The surface we are looking at is mostly helix, with loops at its edges, and it mixes exposed hydrophobic side chains with polar and charged ones. It belongs to PaecuDRAFT_0552, a UPF0102 protein from Paenibacillus, and the binder covering it is a nanobody. Every structure and effect here comes from computational prediction, so real binding may differ.

Here is the target: MIKSNRIETGKIGEAAAERHLVEAGYLIRERNWRCRAGEVDIIAEQDGTMVVIEVRTRRSSSSAAFGLAAESVDFRKCQKVRMVTEIYLQTRKLSGRTVRFDVITVMLGADNTLINLTHIQNAF

And here is the starting nanobody: EVQLVESGGGLVQAGGSLRLSCAASGSTSNIDMMGWYRQAPGKQRVVVASIFSDGETFYSNSVKGRFTISRDNAKNTVYLQMNSLKPEDTAVYYCWLMKDPDDDYWGQGTQVTVSS

In silico complex, binder last:
Amino acid sequence: MIKSNRIETGKIGEAAAERHLVEAGYLIRERNWRCRAGEVDIIAEQDGTMVVIEVRTRRSSSSAAFGLAAESVDFRKCQKVRMVTEIYLQTRKLSGRTVRFDVITVMLGADNTLINLTHIQNAF
Amino acid sequence: EVQLVESGGGLVQAGGSLRLSCAASGSTSNIDMMGWYRQAPGKQRVVVASIFSDGETFYSNSVKGRFTISRDNAKNTVYLQMNSLKPEDTAVYYCWLMKDPDDDYWGQGTQVTVSS
């Protein structure tokens, strides 16, 4: 696959989301944890709660083309993230922990500067 | 396009058993993963069990040892044998399958009610 700006954009967005979480006092437990059922972007811990974060990144240069659709987190994605999370918890023997599902949206400028970051807790 | 049809739900007393089945039809080539989710009243939909095309299985901790998932690849059908049912197993059970990470499908759900 030709390495596209979307892959690079996603990595930059995930790094920005991680920095936000660390600065807010979260403990990062996993990055891009994957199993056969799929992957989750970030798994963190806050005050004993497991927090699973999906990161959505876009560039301001493309925001007009992606208007309302750019912020949607559809039902199928949410259910997949929940399944992958259950597998993770069993794999790490953390079943029974309180779990929260968050979304972080990241908007980058053309030069990869952070324009905006929104952290939506209990997003799904 | 894939259609999923669940069957086998109903009312059963605690300690009893039910067997769910779900048949996939339509564009059924390359189905890697099939499974079951459930949603209790006022709660989120959560995974119950899943099975891959090679027979590897996953179970949520709440059903391990009581539920058994199986599949018939020739019929594109997944089954859930539910034994030692408890009132907390009461939910709508949804069949689900995945052809690839971006291509999954859901059934309409079948009610399972376990009375005490």

Numbering runs sequentially along each chain, without an antibody scheme. Each variant is built on the best design so far, the current lead, and compared with it.

## Variant 1: Asp32Thr and Phe58Tyr

We begin with two swaps. The binder's Asp32, in CDR1, forms a salt bridge with target Arg36, while Phe58, in CDR2, rests against target Glu86, Ile87 and Gln90.

The pair is predicted to be strongly favorable for binding, and it becomes the current lead. Thr32 makes no lasting contact, and Tyr58 keeps Ile87 and Gln90. Binder Tyr37, Val47 and Ser50 pick up target Gln79, Arg82 and Met83 respectively, while binder Asn61 lets go of Gln90 and Ser95. Better seating on the helix may explain the gain, but we cannot credit either swap alone.

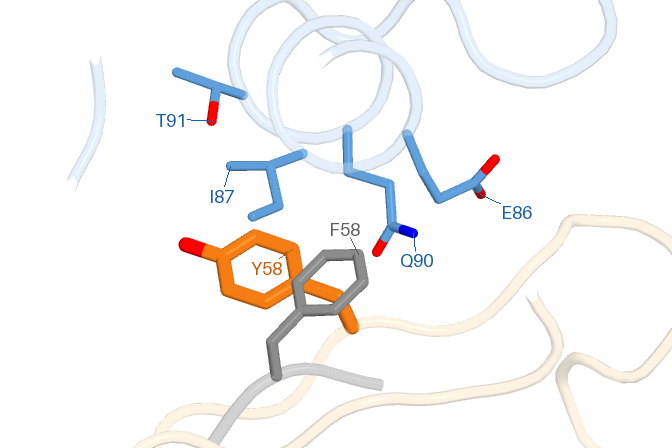
Phe58Tyr beside target Glu86, Ile87, Gln90 and Thr91, with the old side chain gray, the new one orange and target residues blue. Each close-up shows one of several predicted models, with close polar atoms joined by dashes; the discussion ignores those that don't recur across predictions.

## Variant 2: Ser50Arg and Phe52Ala

In CDR2, Ser50 touches target Met83, and Phe52 lies against target Arg36 and Ile87.

We flag this pair as far looser than the current lead in the prediction. No reliable binding pose emerges. Arginine may crowd Met83, and alanine removes a whole ring's worth of contact, so either could be responsible.

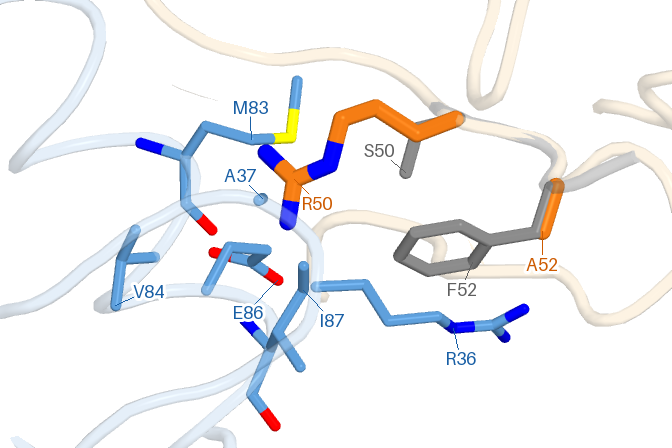
Ser50Arg and Phe52Ala overlaid on the earlier pose, near target Arg36, Met83 and Ile87.

## Variant 3: Tyr58Met and Pro101Tyr

Tyr58 covers target Ile87 and Gln90. Pro101, in CDR3, nestles against target Ala37 and Gly38, and its backbone hydrogen-bonds to target Lys80.

Once these swaps are introduced, the modelled interaction weakens sharply. The binder has no convincing placement. Both swaps disturb existing contacts, and losing proline may also loosen CDR3.

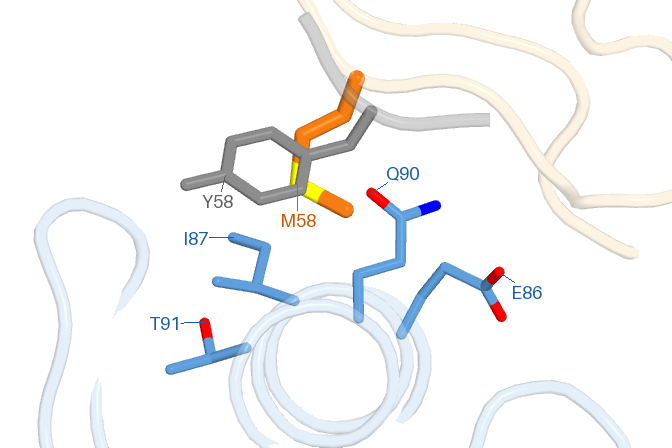
Tyr58Met beside target Glu86, Ile87, Gln90 and Thr91.

## Variant 4: Pro101Phe and Asp104Asn

Here Pro101 leaves its place by target Ala37 and Gly38, and its CDR3 neighbor Asp104 changes too. That aspartate holds target Arg76 through a salt bridge and a backbone hydrogen bond.

The pair is worth a look, because it is predicted to impair binding severely. The pose becomes uncertain. Asparagine keeps aspartate's shape but lacks the charge for a salt bridge, and phenylalanine may be too bulky for proline's spot.

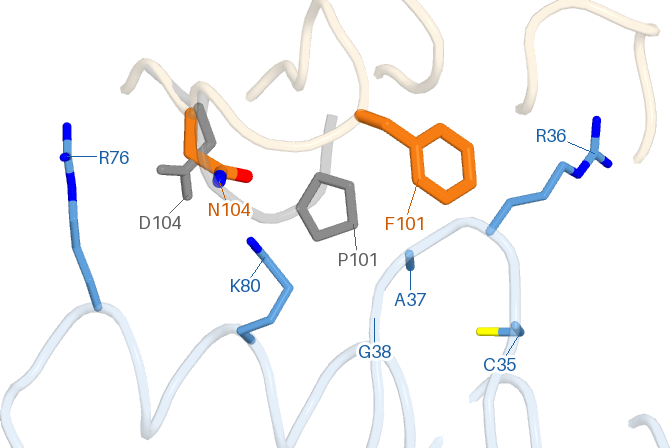
Pro101Phe and Asp104Asn overlaid on the earlier pose, near target Ala37, Gly38, Arg76 and Lys80.

## Variant 5: Glu56Gly

Glu56, in CDR2, makes a salt bridge with target Arg36.

With Glu56Gly, the binder appears in the model to bind much less tightly, and it finds no dependable pose. With Asp32 already gone, Arg36 may be short of acidic partners. Glycine could also make the loop too flexible.

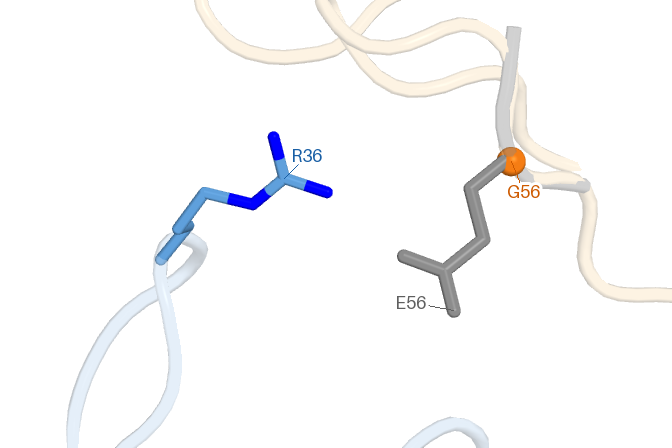
Glu56Gly overlaid on the earlier pose, with target Arg36.

## Variant 6: Trp96Tyr and Pro101Tyr

Both swaps fall in CDR3, where Trp96 leans on target Met83 and Pro101 meets target Ala37, Gly38 and Lys80.

This variant is expected to bind far worse. Its placement is unresolved. A smaller ring may cover Met83 less well, but Pro101Tyr also appears in variant 3, so we cannot single out the tryptophan.

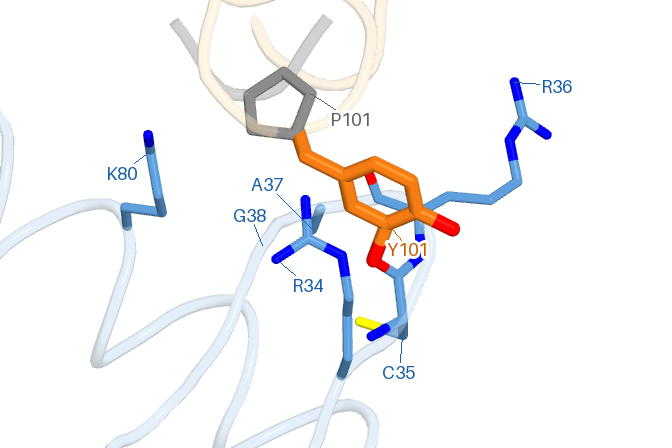
Pro101Tyr beside target Arg36, Ala37, Gly38 and Lys80.

## Variant 7: Met98His

Met98, also in CDR3, contacts target Ala37.

Met98His is computed to be highly unfavorable for binding, leaving no trustworthy pose. A flexible, nonpolar methionine can mold itself around alanine's methyl group, which a rigid, polar imidazole probably does poorly.

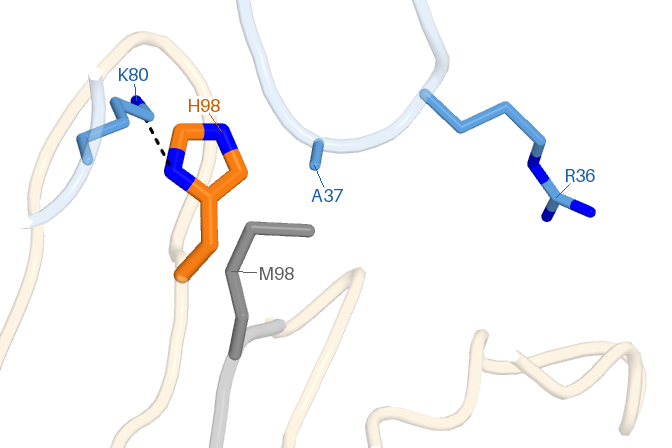
Met98His beside target Arg36, Ala37 and Lys80.

## Variant 8: Ser53Asp

Ser53 sits in CDR2 and has no persistent contact with the target.

We flag Ser53Asp as tighter than the current lead in the prediction, and we carry it forward. Asp53 forms a salt bridge with target Arg36, while binder Glu56 gives up its own. The arginine has changed partners, which suggests that position 53 presents the negative charge at a better distance or angle.

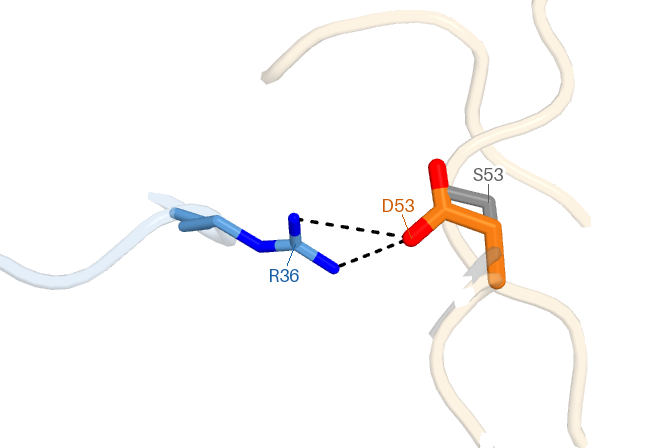
Ser53Asp with target Arg36.

## Variant 9: Tyr58Lys

We return to Tyr58, whose ring lies across target Ile87 and Gln90.

Once lysine is introduced, the predicted interaction weakens greatly. No clear pose remains. A plausible reason is the cost of pulling a charged group out of water beside a hydrophobic isoleucine.

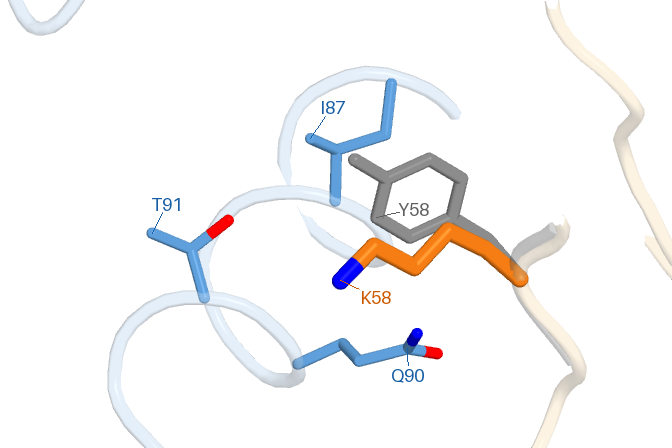
Tyr58Lys overlaid on the earlier pose, near target Ile87, Gln90 and Thr91.

## Variant 10: Tyr58Glu

Now the same tyrosine, over target Ile87 and Gln90, gives way to the opposite charge.

Tyr58Glu is worth a look, because it greatly impairs computed binding. Again the binder cannot be placed with confidence. Taken with lysine, this suggests that the patch accepts neither charge on a long, flexible side chain.

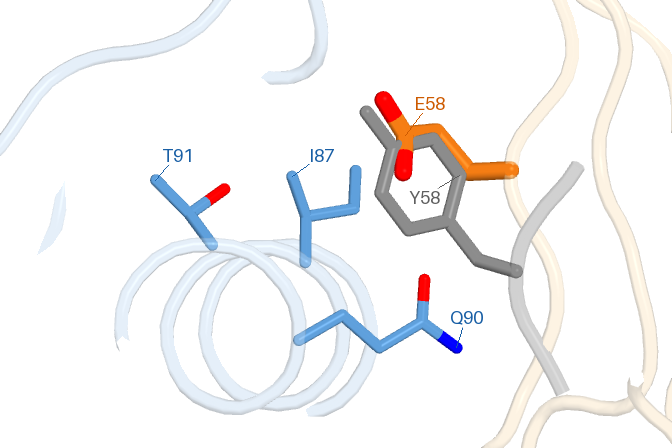
Tyr58Glu beside target Ile87, Gln90 and Thr91.

## Variant 11: Pro101Ser and Asp102Leu

In CDR3, Pro101 contacts target Ala37, Gly38 and Lys80, while Asp102 only grazes target Arg76.

With these swaps, the modelled binder appears to hold on far less tightly, and its pose is in doubt. Serine is small, so bulk cannot explain every setback at position 101. Proline's rigidity may matter, although it is never replaced alone, and here an acid near a basic patch goes too.

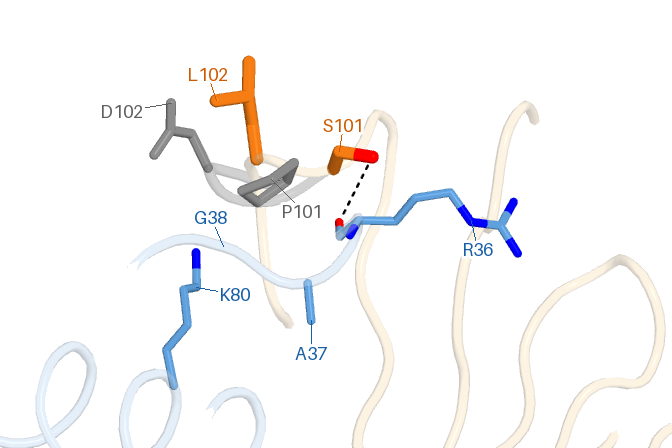
Pro101Ser and Asp102Leu near target Arg36, Ala37, Gly38 and Lys80.

## Variant 12: Asp53Glu and Asp104Ile

Asp53 pairs with target Arg36. Asp104 now forms salt bridges with target Arg76 and Lys80, plus its backbone hydrogen bond to Arg76.

This variant probably binds much worse, according to the prediction. It yields no credible pose. Isoleucine cannot make salt bridges, and glutamate's extra length may misplace the charge, but the two effects are entangled.

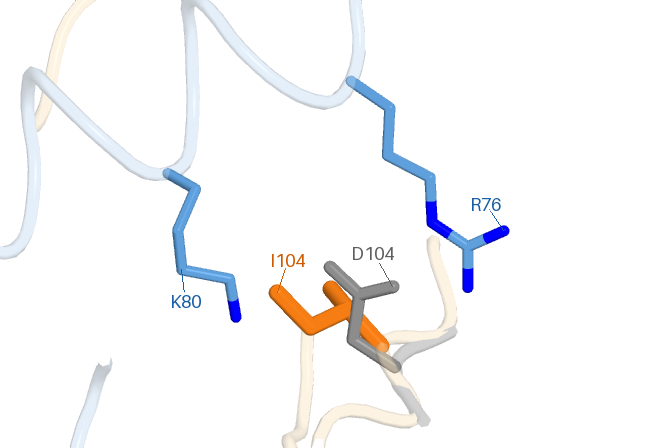
Asp104Ile overlaid on the earlier pose, with target Arg76 and Lys80.

## Variant 13: Phe52Met and Asp104Tyr

Phe52 spans target Arg36 and Ile87, and Asp104 engages target Arg76 and Lys80.

The combination is predicted to be very unfavorable for binding. Met52 keeps Arg36 but loses Ile87, and Tyr104 merely rests against Lys80. Binder Asp102 picks up a salt bridge to that lysine, while binder Met33 loses target Ala37. The new charge pair apparently cannot make up for what is lost.

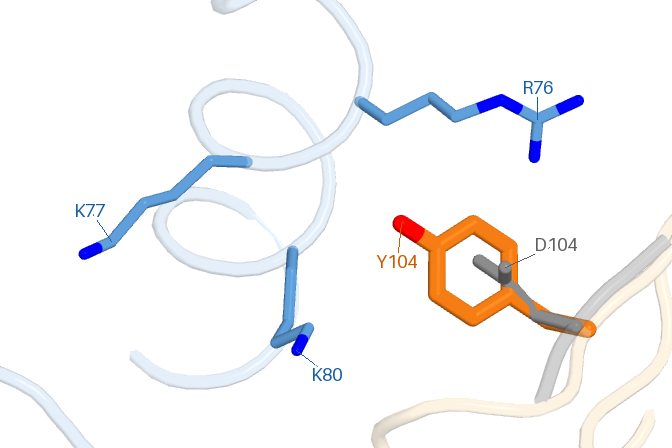
Asp104Tyr beside target Arg76, Lys77 and Lys80.

## Variant 14: Phe52Tyr and Asp53Leu

These CDR2 neighbors both meet target Arg36, Asp53 through a salt bridge and Phe52 through a ring that also reaches Ile87.

We flag the pair as looser than the current lead in the model. The binder adopts a different pose, with Tyr52 touching target Gln90 and Lys93 and hydrogen-bonding to the Gln90 backbone. Leu53 has no stable contact. Losing the hold on Arg36 may let the binder shift, or the new hydroxyl may encourage the move.

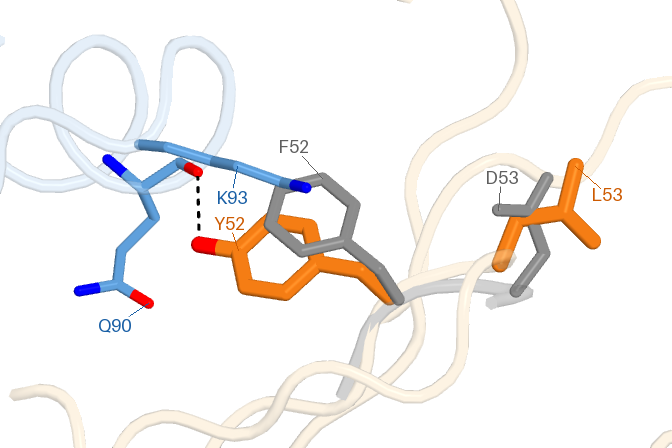
Phe52Tyr and Asp53Leu with target Gln90 and Lys93, the old binder overlaid on the new pose.

## Variant 15: Met33Leu and Tyr59Phe

Met33, in CDR1, touches target Ala37, Met83 and Ile87. Tyr59, in CDR2, just brushes target Glu86 and Gln90.

Once these swaps are introduced, the computed interaction strengthens, and this becomes the current lead. Leu33 retains only Met83, and the backbone of Phe59 hydrogen-bonds to Gln90. That bond needs no particular side chain and is present in the starting design too, so the contacts do not fully explain the gain or tell us which swap provides it.

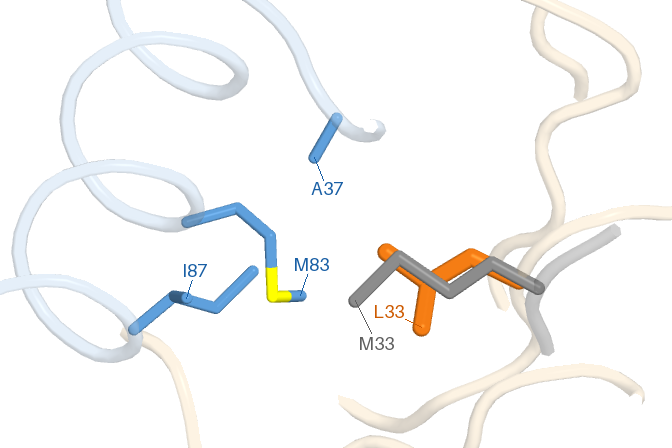
Met33Leu beside target Ala37, Met83 and Ile87.

## Variant 16: Tyr58Asn

This time Tyr58, still against target Ile87 and Gln90, becomes a small, neutral amide.

Tyr58Asn is worth a look, because it leaves predicted binding about where it was. The current lead keeps its tyrosine. Asn58 maintains both contacts and adds a hydrogen bond to Gln90, while binder Asp104 regains a backbone hydrogen bond to target Arg76. So a ring seems dispensable here, perhaps because hydrogen bonding offsets the smaller surface.

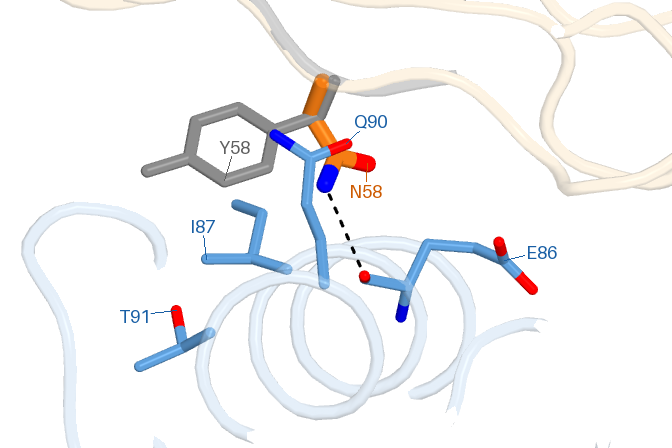
Tyr58Asn beside target Glu86, Ile87, Gln90 and Thr91.

## Variant 17: Phe52Asp and Tyr58Pro

These two CDR2 rings share target Ile87, with Phe52 also reaching Arg36 and Tyr58 reaching Gln90.

With both replaced, the binder appears far weaker in the prediction, and it settles into no reliable pose. Aspartate puts a charge near the isoleucine, and proline may distort the backbone that hydrogen-bonds to Gln90.

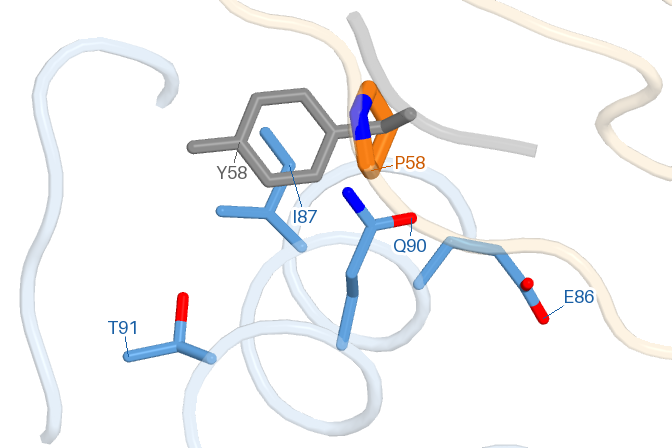
Tyr58Pro overlaid on the earlier pose, near target Glu86, Ile87, Gln90 and Thr91.

## Variant 18: Phe52Trp

Here Phe52, between target Arg36 and Ile87, changes on its own.

The Phe52Trp variant is expected to bind much worse. Trp52 keeps Arg36 and reaches target Ala37, but loses Ile87, as methionine does. Being aromatic is apparently not enough, and phenylalanine's size and shape may be what lets it span the target's loop and helix.

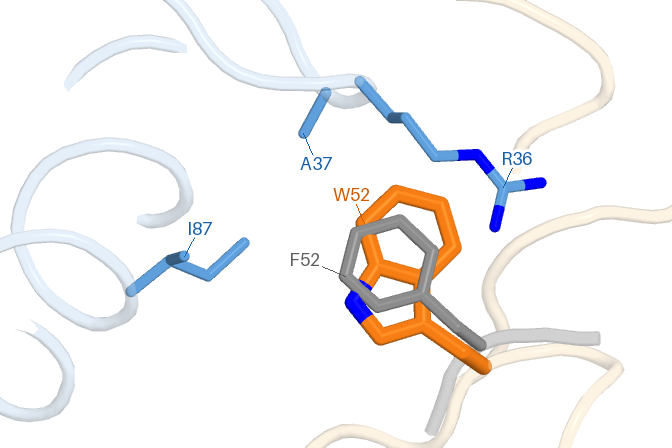
Phe52Trp beside target Arg36, Ala37 and Ile87.

## Variant 19: Ser50Leu

Ser50 is a small CDR2 residue lying against target Met83.

Ser50Leu is predicted to be strongly unfavorable for binding. Leu50 touches both Met83 and Ile87, and the backbone of binder Arg45 gains a hydrogen bond to target Gln79. However, binder Tyr37 loses its hydrogen bond to the Gln79 backbone, and binder Val47 loses target Arg82. The extra bulk probably nudges the framework out of place, which would also fit the arginine result.

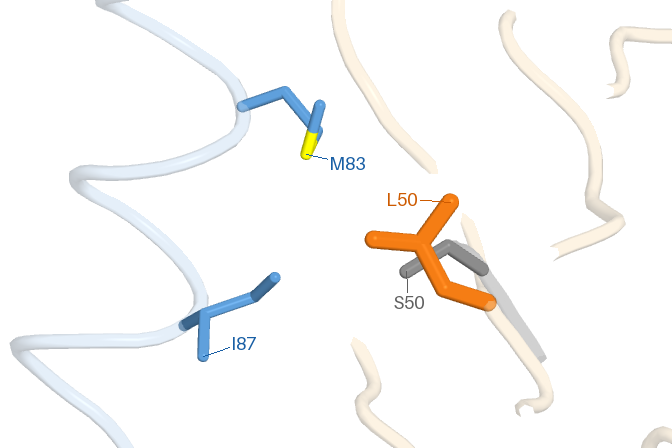
Ser50Leu beside target Met83 and Ile87.

## What this target wants

The best design overall is variant 15, which carries Asp32Thr, Met33Leu, Ser53Asp, Phe58Tyr and Tyr59Phe. It has a confidently modelled interface and is predicted to bind far better than the start.

Here is its sequence: EVQLVESGGGLVQAGGSLRLSCAASGSTSNITLMGWYRQAPGKQRVVVASIFDDGETYFSNSVKGRFTISRDNAKNTVYLQMNSLKPEDTAVYYCWLMKDPDDDYWGQGTQVTVSS

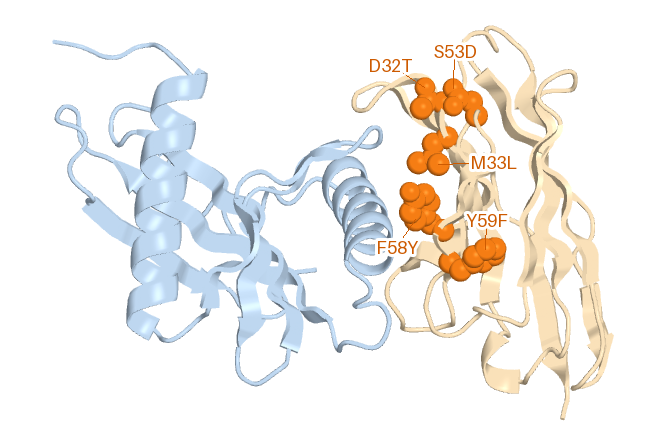
The final complex, with the target pale blue, the binder pale orange and side chains that differ from the start as orange spheres.

The predictions favor a largely hydrophobic center with acids at its edges. Target Met83 is surrounded by binder Leu33, Tyr37, Val47, Trp96 and a small Ser50. The framework extends that contact, with Arg45 and Trp106 against target Phe75, though neither is varied here.

In CDR2, they favor phenylalanine at 52 to span target Arg36 and Ile87, and aspartate at 53 to pair with Arg36. Position 58 does well with tyrosine or asparagine against target Ile87 and Gln90, flanked by backbone hydrogen bonds to that glutamine.

In CDR3, they favor Met98 and Pro101 against target Ala37, and Asp104 facing target Arg76, although the evidence for the proline and aspartate comes only from paired swaps.

Finally, they argue against bulk at binder position 50, tryptophan at 52, charge at 58, histidine at 98, and glycine at 56, at least when Asp53 is absent. Across this surface, they favor side chains that preserve the fit of their neighbors over ones that simply add a contact.